Side-chain substitutions in a minibinder and its predicted binding

The target was the regulator of replication initiation timing from Halanaerobiales.

Target sequence: MDQEILSSLAHFQEQIEALSLRFHKLKDITYQLYQENEELQRENEELRSLLFKDQEEAEESVVEKEGYSNLIHIYDEGYHVCPLSFGEKRKGECLFCLNLLENQGKEK

Starting binder sequence: SSAAQKRYIRMFKELADQIEATFAKWLSLIAQLQEKVRQFMATGDGRRRAELTRQIDRLARQLIANTKLLISLLTQLGEALIKLIN

Co-folded model of the target and the binder:
């Protein structure tokens, strides 16, 4: 009986060690993918900036700057700016709002 | 977006660190339990065996509590991932 308990605990220990190693690998992969995504996003932004630098400056308007700033302020106050939910209180981050704000910023 | 990704990875890091702490505690509790069982096997003294039984029970209860915490943390991680996708 007592030897069976020690054997079972040893097996359980092995299972937990395996799960811990698998979780650690998942954590490392997640960080690596996040870092690669950040680097690619940075490179993409730099390339887009180089391609559209002169056009962006020529097409900029005061109305668009004021509208964009107002939308950012509304979002920062905790409200939706996306068309379907505009003005409603957010429960967290909203991808539709963030996409809208990102696209509006790039057009400027 | 970059702002949402930064918030998500921070939440992931906090949950992942807590989950790794539960694995470390699990292994520590199992090692302590193994030692108490070995001590139980090495003694024939009834009083010592009764004390070791109480210690083994306390460690088993701590294992159960740590398992419940791990399940809760994994649930929170899964919910955060679902919210990010939707």

Every structure and binding outcome described here was computed rather than measured.

1. Predicted binding to the target, given I to F at position 9 of the binder, rose. On the binder's first helix, isoleucine had rested against target Y34, and phenylalanine reached target Y31 as well. An aromatic ring probably suited these tyrosines better, although binder W26 and I30 lost contact with target F12. This mutant became the working design.

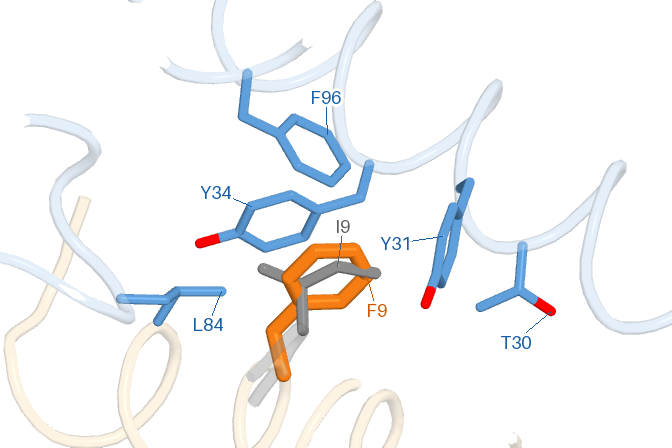
I to F at position 9 near target T30, Y31 and Y34, with the old binder overlaid on the new pose, the old side chain gray, the new one orange and target residues blue. Dashes in these pictures mark polar contacts in a single prediction; the discussion ignores those that don't recur across predictions.

2. Judged against the working design, F to T at position 12 conferred greatly diminished predicted binding. The binder's phenylalanine had lain against target K27, T30 and Y31, and with threonine the binder could not be placed reliably. A small polar side chain presumably could not cover that surface. Phenylalanine stayed.

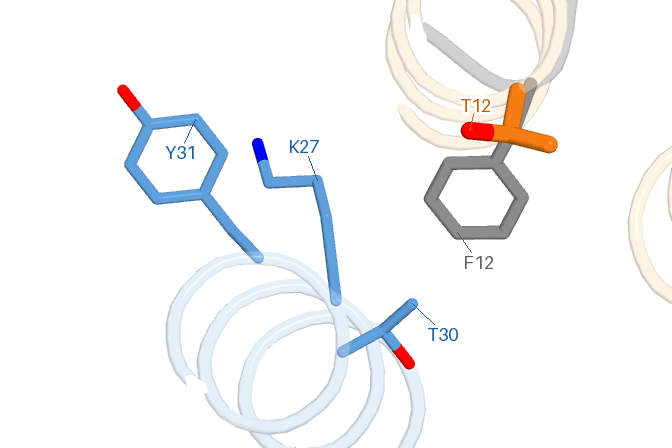
F to T at position 12, with target K27, T30 and Y31.

3. There was reason to expect that F to R at position 40 made binding stronger. Phenylalanine had only grazed target D2, whereas arginine formed a salt bridge with it, so matching the charge was the likely benefit. Binder V37 also reached that aspartate, and binder W26 and I30 regained target F12. The substitution was carried forward.

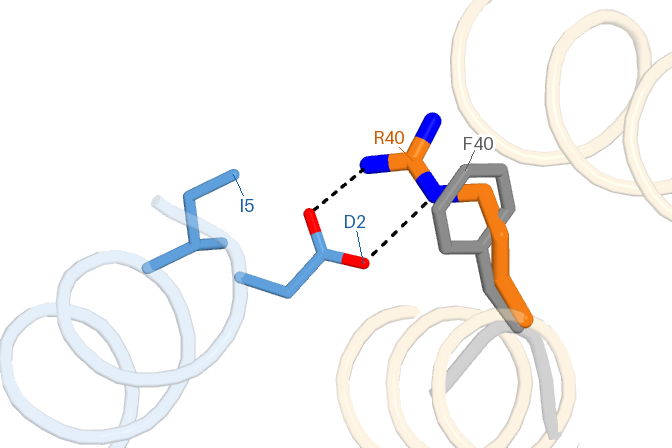
F to R at position 40, with target D2 and I5.

4. The computed verdict on L to N at position 77 was unchanged binding. Leucine, on the binder's second helix, had leaned on target F23, which asparagine only brushed, while binder F23 gained target I16. The leucine's contact seemed dispensable, but the working design stayed as it was.

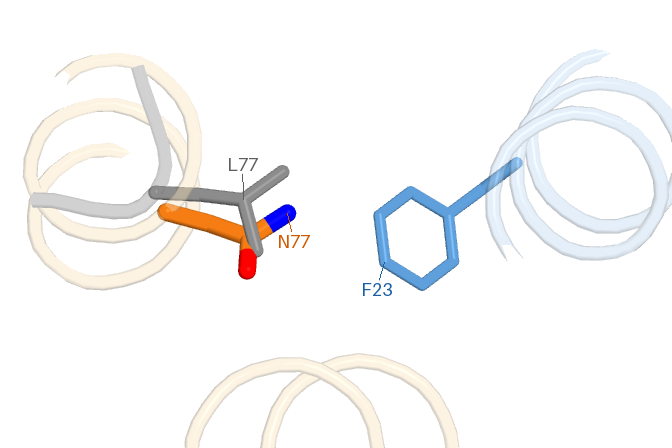
L to N at position 77, with target F23.

5. Modelled binding with Q to M at position 34 held. Glutamine already lay against target L6 and L9, and methionine added target A10. The extra nonpolar contact brought no evident benefit, and glutamine was retained.

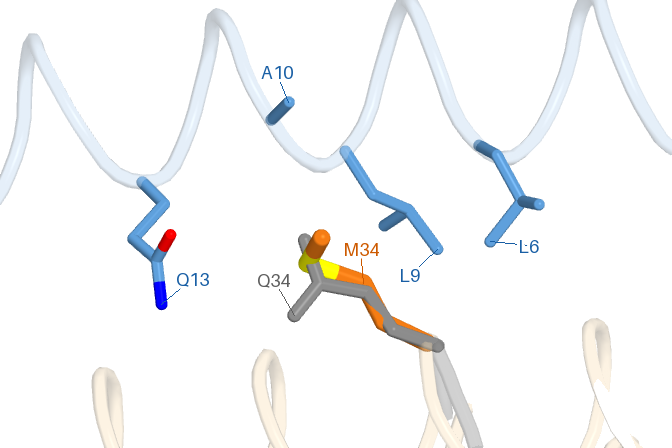
Q to M at position 34, with target L6, L9, A10 and Q13.

6. Introduced into the binder together, Q to A at position 5, F to W at position 9 and R to Q at position 38 gave a predicted affinity that was compromised. Alanine gave up a hydrogen bond to target Q41, tryptophan traded target Y31 for T30, and position 38 still met target L6. Binder F12 and K13 also lost target Y31, and binder L84 lost target Y34, though binder D17 gained a salt bridge to target K27. Poorer cover of the tyrosines may have mattered, but no substitution could be blamed alone. None was kept.

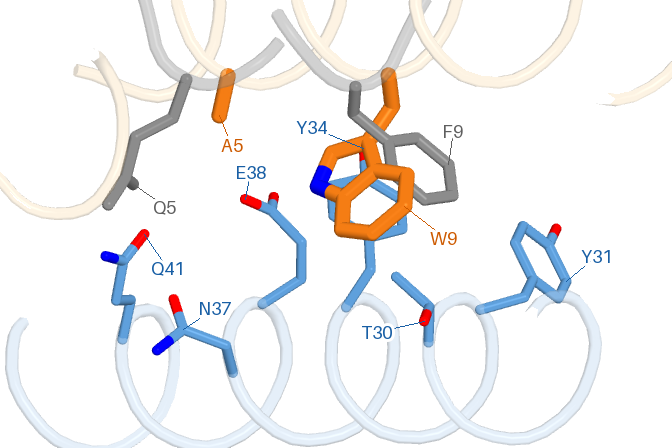
F to W at position 9 and Q to A at position 5, with target T30, Y31, Y34, E38 and Q41.

7. Predicted binding, given F to M at position 12, dropped. Methionine made no lasting contact where the ring had covered target K27, T30 and Y31. Binder Q5, L77 and L84 lost contacts too, though binder D17 and E20 gained some. Taken with the threonine mutant, this suggested that the site needed a broad, rigid ring and that nonpolar character alone was insufficient. The mutant was set aside.

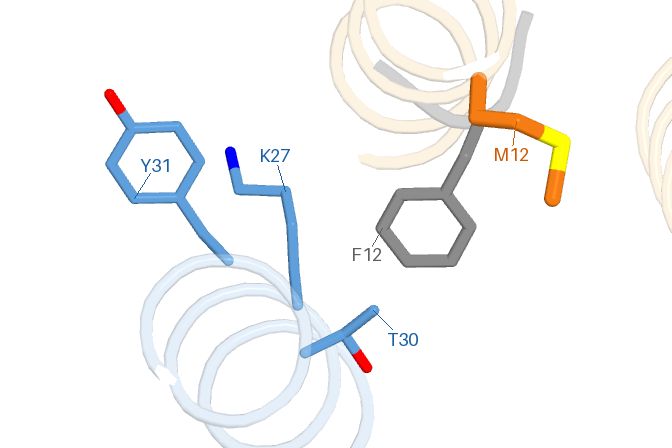
F to M at position 12, with target K27, T30 and Y31.

8. Judged against the working design, F to R at position 23, I to V at position 30 and L to F at position 77 conferred sharply diminished modelled binding. Binder F23 had spanned target L19, S20 and F23, but arginine kept only the serine, to which it hydrogen-bonded. Valine lost target F12 and I16 and merely skimmed L9 and Q13, while position 77 still met target F23. Thinner nonpolar packing at the middle of the interface was a plausible cause, though the substitutions were not tested separately. All were discarded.

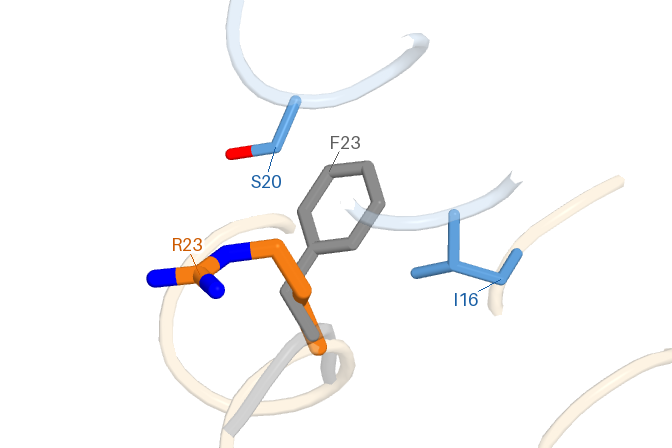
F to R at position 23, with target I16 and S20 and the old binder overlaid on the new pose.

9. There was reason to expect that Q to W at position 34 made binding neither stronger nor weaker. Tryptophan met target L6 and L9 just as glutamine had. As with methionine, the position appeared to accept a nonpolar side chain without rewarding it, and glutamine remained.

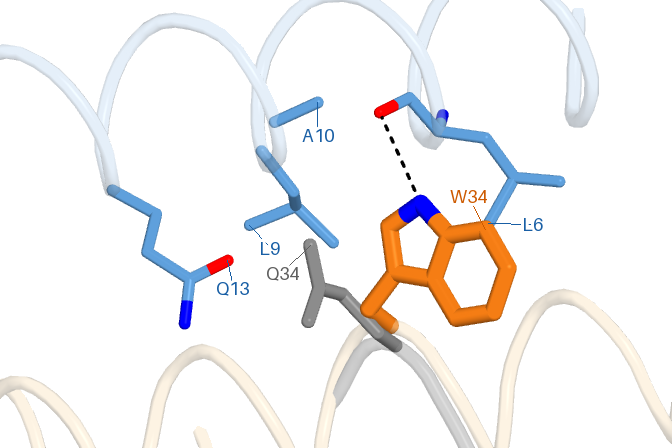
Q to W at position 34, with target L6, L9, A10 and Q13.

10. The computed verdict on V to R at position 37 was greatly reduced binding. Valine had nestled among target D2, I5 and L6. Arginine kept only L6 of these and hydrogen-bonded to target Q3. Contacts shifted farther away too, with binder I30 losing target F12 and I16. A long, charged side chain probably fitted this largely nonpolar spot poorly, and it was not adopted.

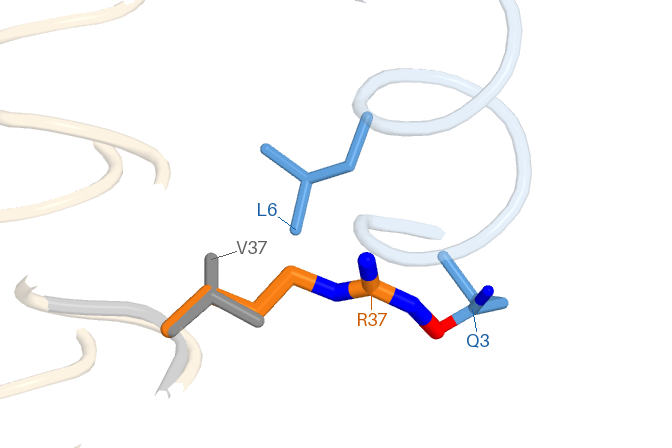
V to R at position 37, with target Q3 and L6 and the old binder overlaid on the new pose.

11. Predicted binding with I to Y at position 30 worsened. Tyrosine kept target L9, F12 and Q13 and hydrogen-bonded to the backbone of that leucine, but lost target I16. Binder Q34 also gained a hydrogen bond, to target Q13. The bulky, partly polar ring may have fitted less well than isoleucine despite the new bonds. Isoleucine was kept.

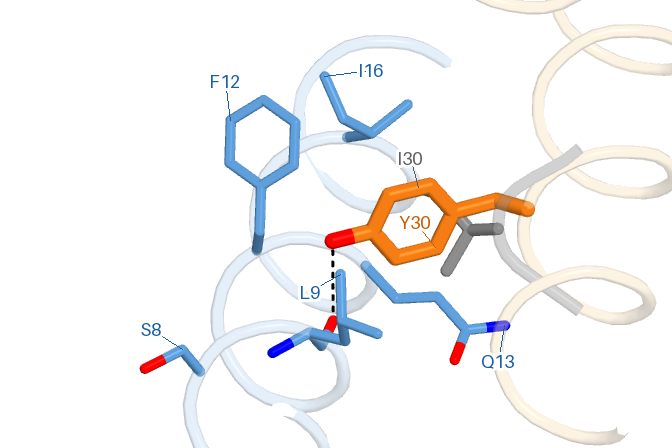
I to Y at position 30, with target L9, F12, Q13 and I16.

12. Introduced into the binder, I to L at position 19 gave a modelled affinity that was compromised. Both isomers sat against target F23, so the contacts did not explain the decline. The working design was unchanged.

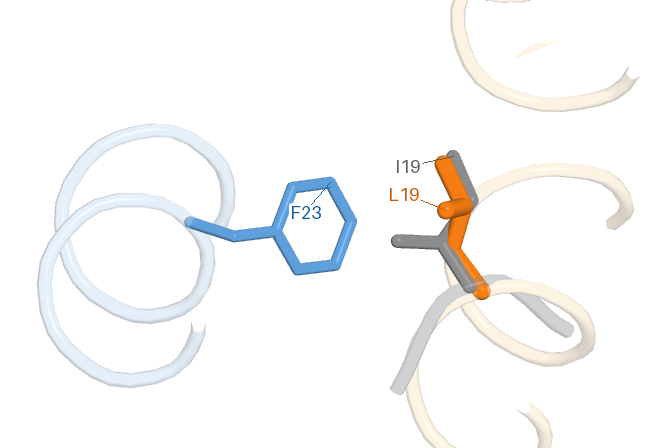
I to L at position 19, with target F23 and the old binder overlaid on the new pose.

13. Predicted binding, given W to I at position 26, V to I at position 37 and D to S at position 45, rose. Binder I26 kept target I16 but released target F12, which binder L63 on the second helix now reached. Binder I37 held target D2 and L6 but not I5, and position 45, in a loop, had no stable contact before or after. Target I16 also exchanged binder I30 for binder F23. The nonpolar side chains may have settled together better, but no single substitution could take the credit. All three entered the working design.

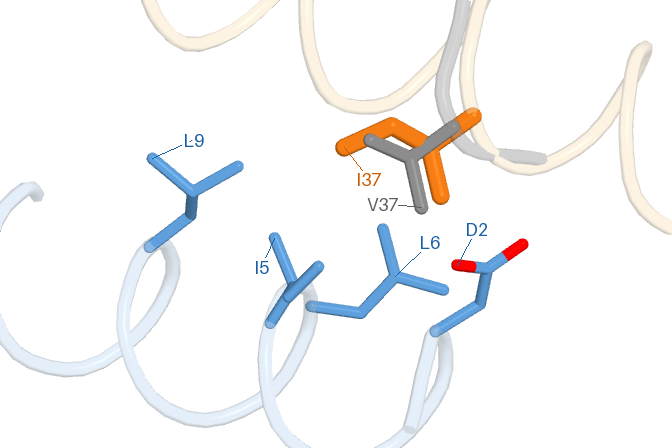
V to I at position 37, with target D2, I5, L6 and L9.

14. Judged against the new working design, Q to M at position 34 conferred no change in predicted binding. Methionine again added target A10 to the contacts with L6 and L9, suggesting that covering this alanine was worth little in either background. It was not carried forward.

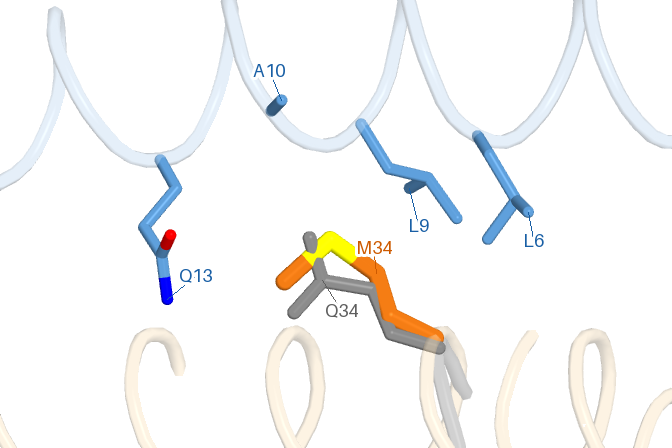
Q to M at position 34, with target L6, L9, A10 and Q13.

15. There was reason to expect that I to M at position 19, I to F at position 30 and L to F at position 63 together made binding weaker. Each kept its target partners, and binder F30 added target I16. However, binder L33 lost target L9, and binder L74 lost target F23. The larger rings may have crowded their neighbours, but position 19 had also proved sensitive, so the cause remained open. The mutant was set aside.

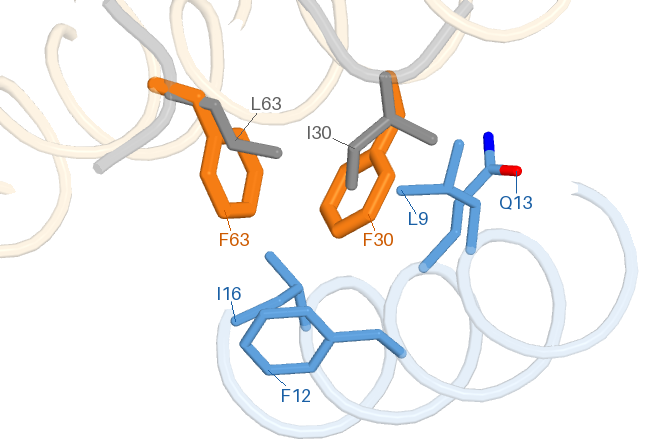
I to F at position 30 and L to F at position 63, with target L9, F12, Q13 and I16.

16. The computed verdict on L to N at position 77 was again unchanged binding. This time asparagine stayed against target F23 as leucine had, supporting the inference that a nonpolar side chain was not essential here. Leucine was retained.

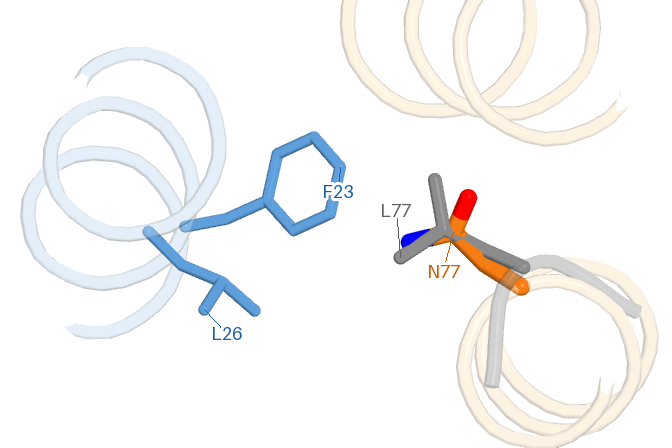
L to N at position 77, with target F23 and L26.

The best design overall was mutant 13, with far better predicted binding than the start and a confidently modelled interface. It carried I to F at position 9, W to I at position 26, V to I at position 37, F to R at position 40 and D to S at position 45.

Final binder sequence: SSAAQKRYFRMFKELADQIEATFAKILSLIAQLQEKIRQRMATGSGRRRAELTRQIDRLARQLIANTKLLISLLTQLGEALIKLIN

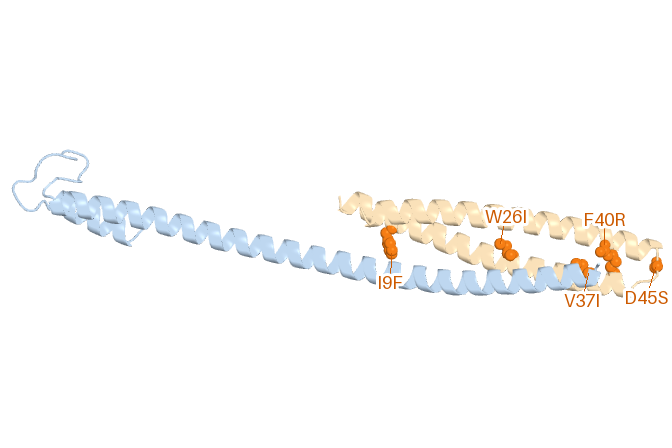
The whole final complex, with the target pale blue, the binder pale orange and the side chains that differ from the start as orange spheres.

For this target, the predictions favored a long binder helix covering the largely nonpolar stripe from target L6 to Y34, with support from a second helix. At one end, they favored phenylalanine at binder positions 9 and 12, against the patch around target Y31. In the middle, they favored isoleucine at binder positions 19 and 30, alongside binder F23 and I26, which were judged only in combined mutants. Binder E20 formed a salt bridge with target K27 but was never varied. At the other end, they favored a compact branched side chain at binder position 37, against target L6, and arginine at position 40, opposite target D2. Binder positions 34 and 77 tolerated the substitutions tried without gain.

The predictions disfavored removing the ring at binder position 12, putting arginine at 37, and even exchanging isoleucine for leucine at 19. Mutants with an aromatic ring at 30, tryptophan at 9 or arginine at 23 also fared worse, though among these only tyrosine at 30 was tested alone. Added contacts or hydrogen bonds did not by themselves improve predicted binding, which seemed to depend more on matching each side chain's shape and charge to its patch of the target.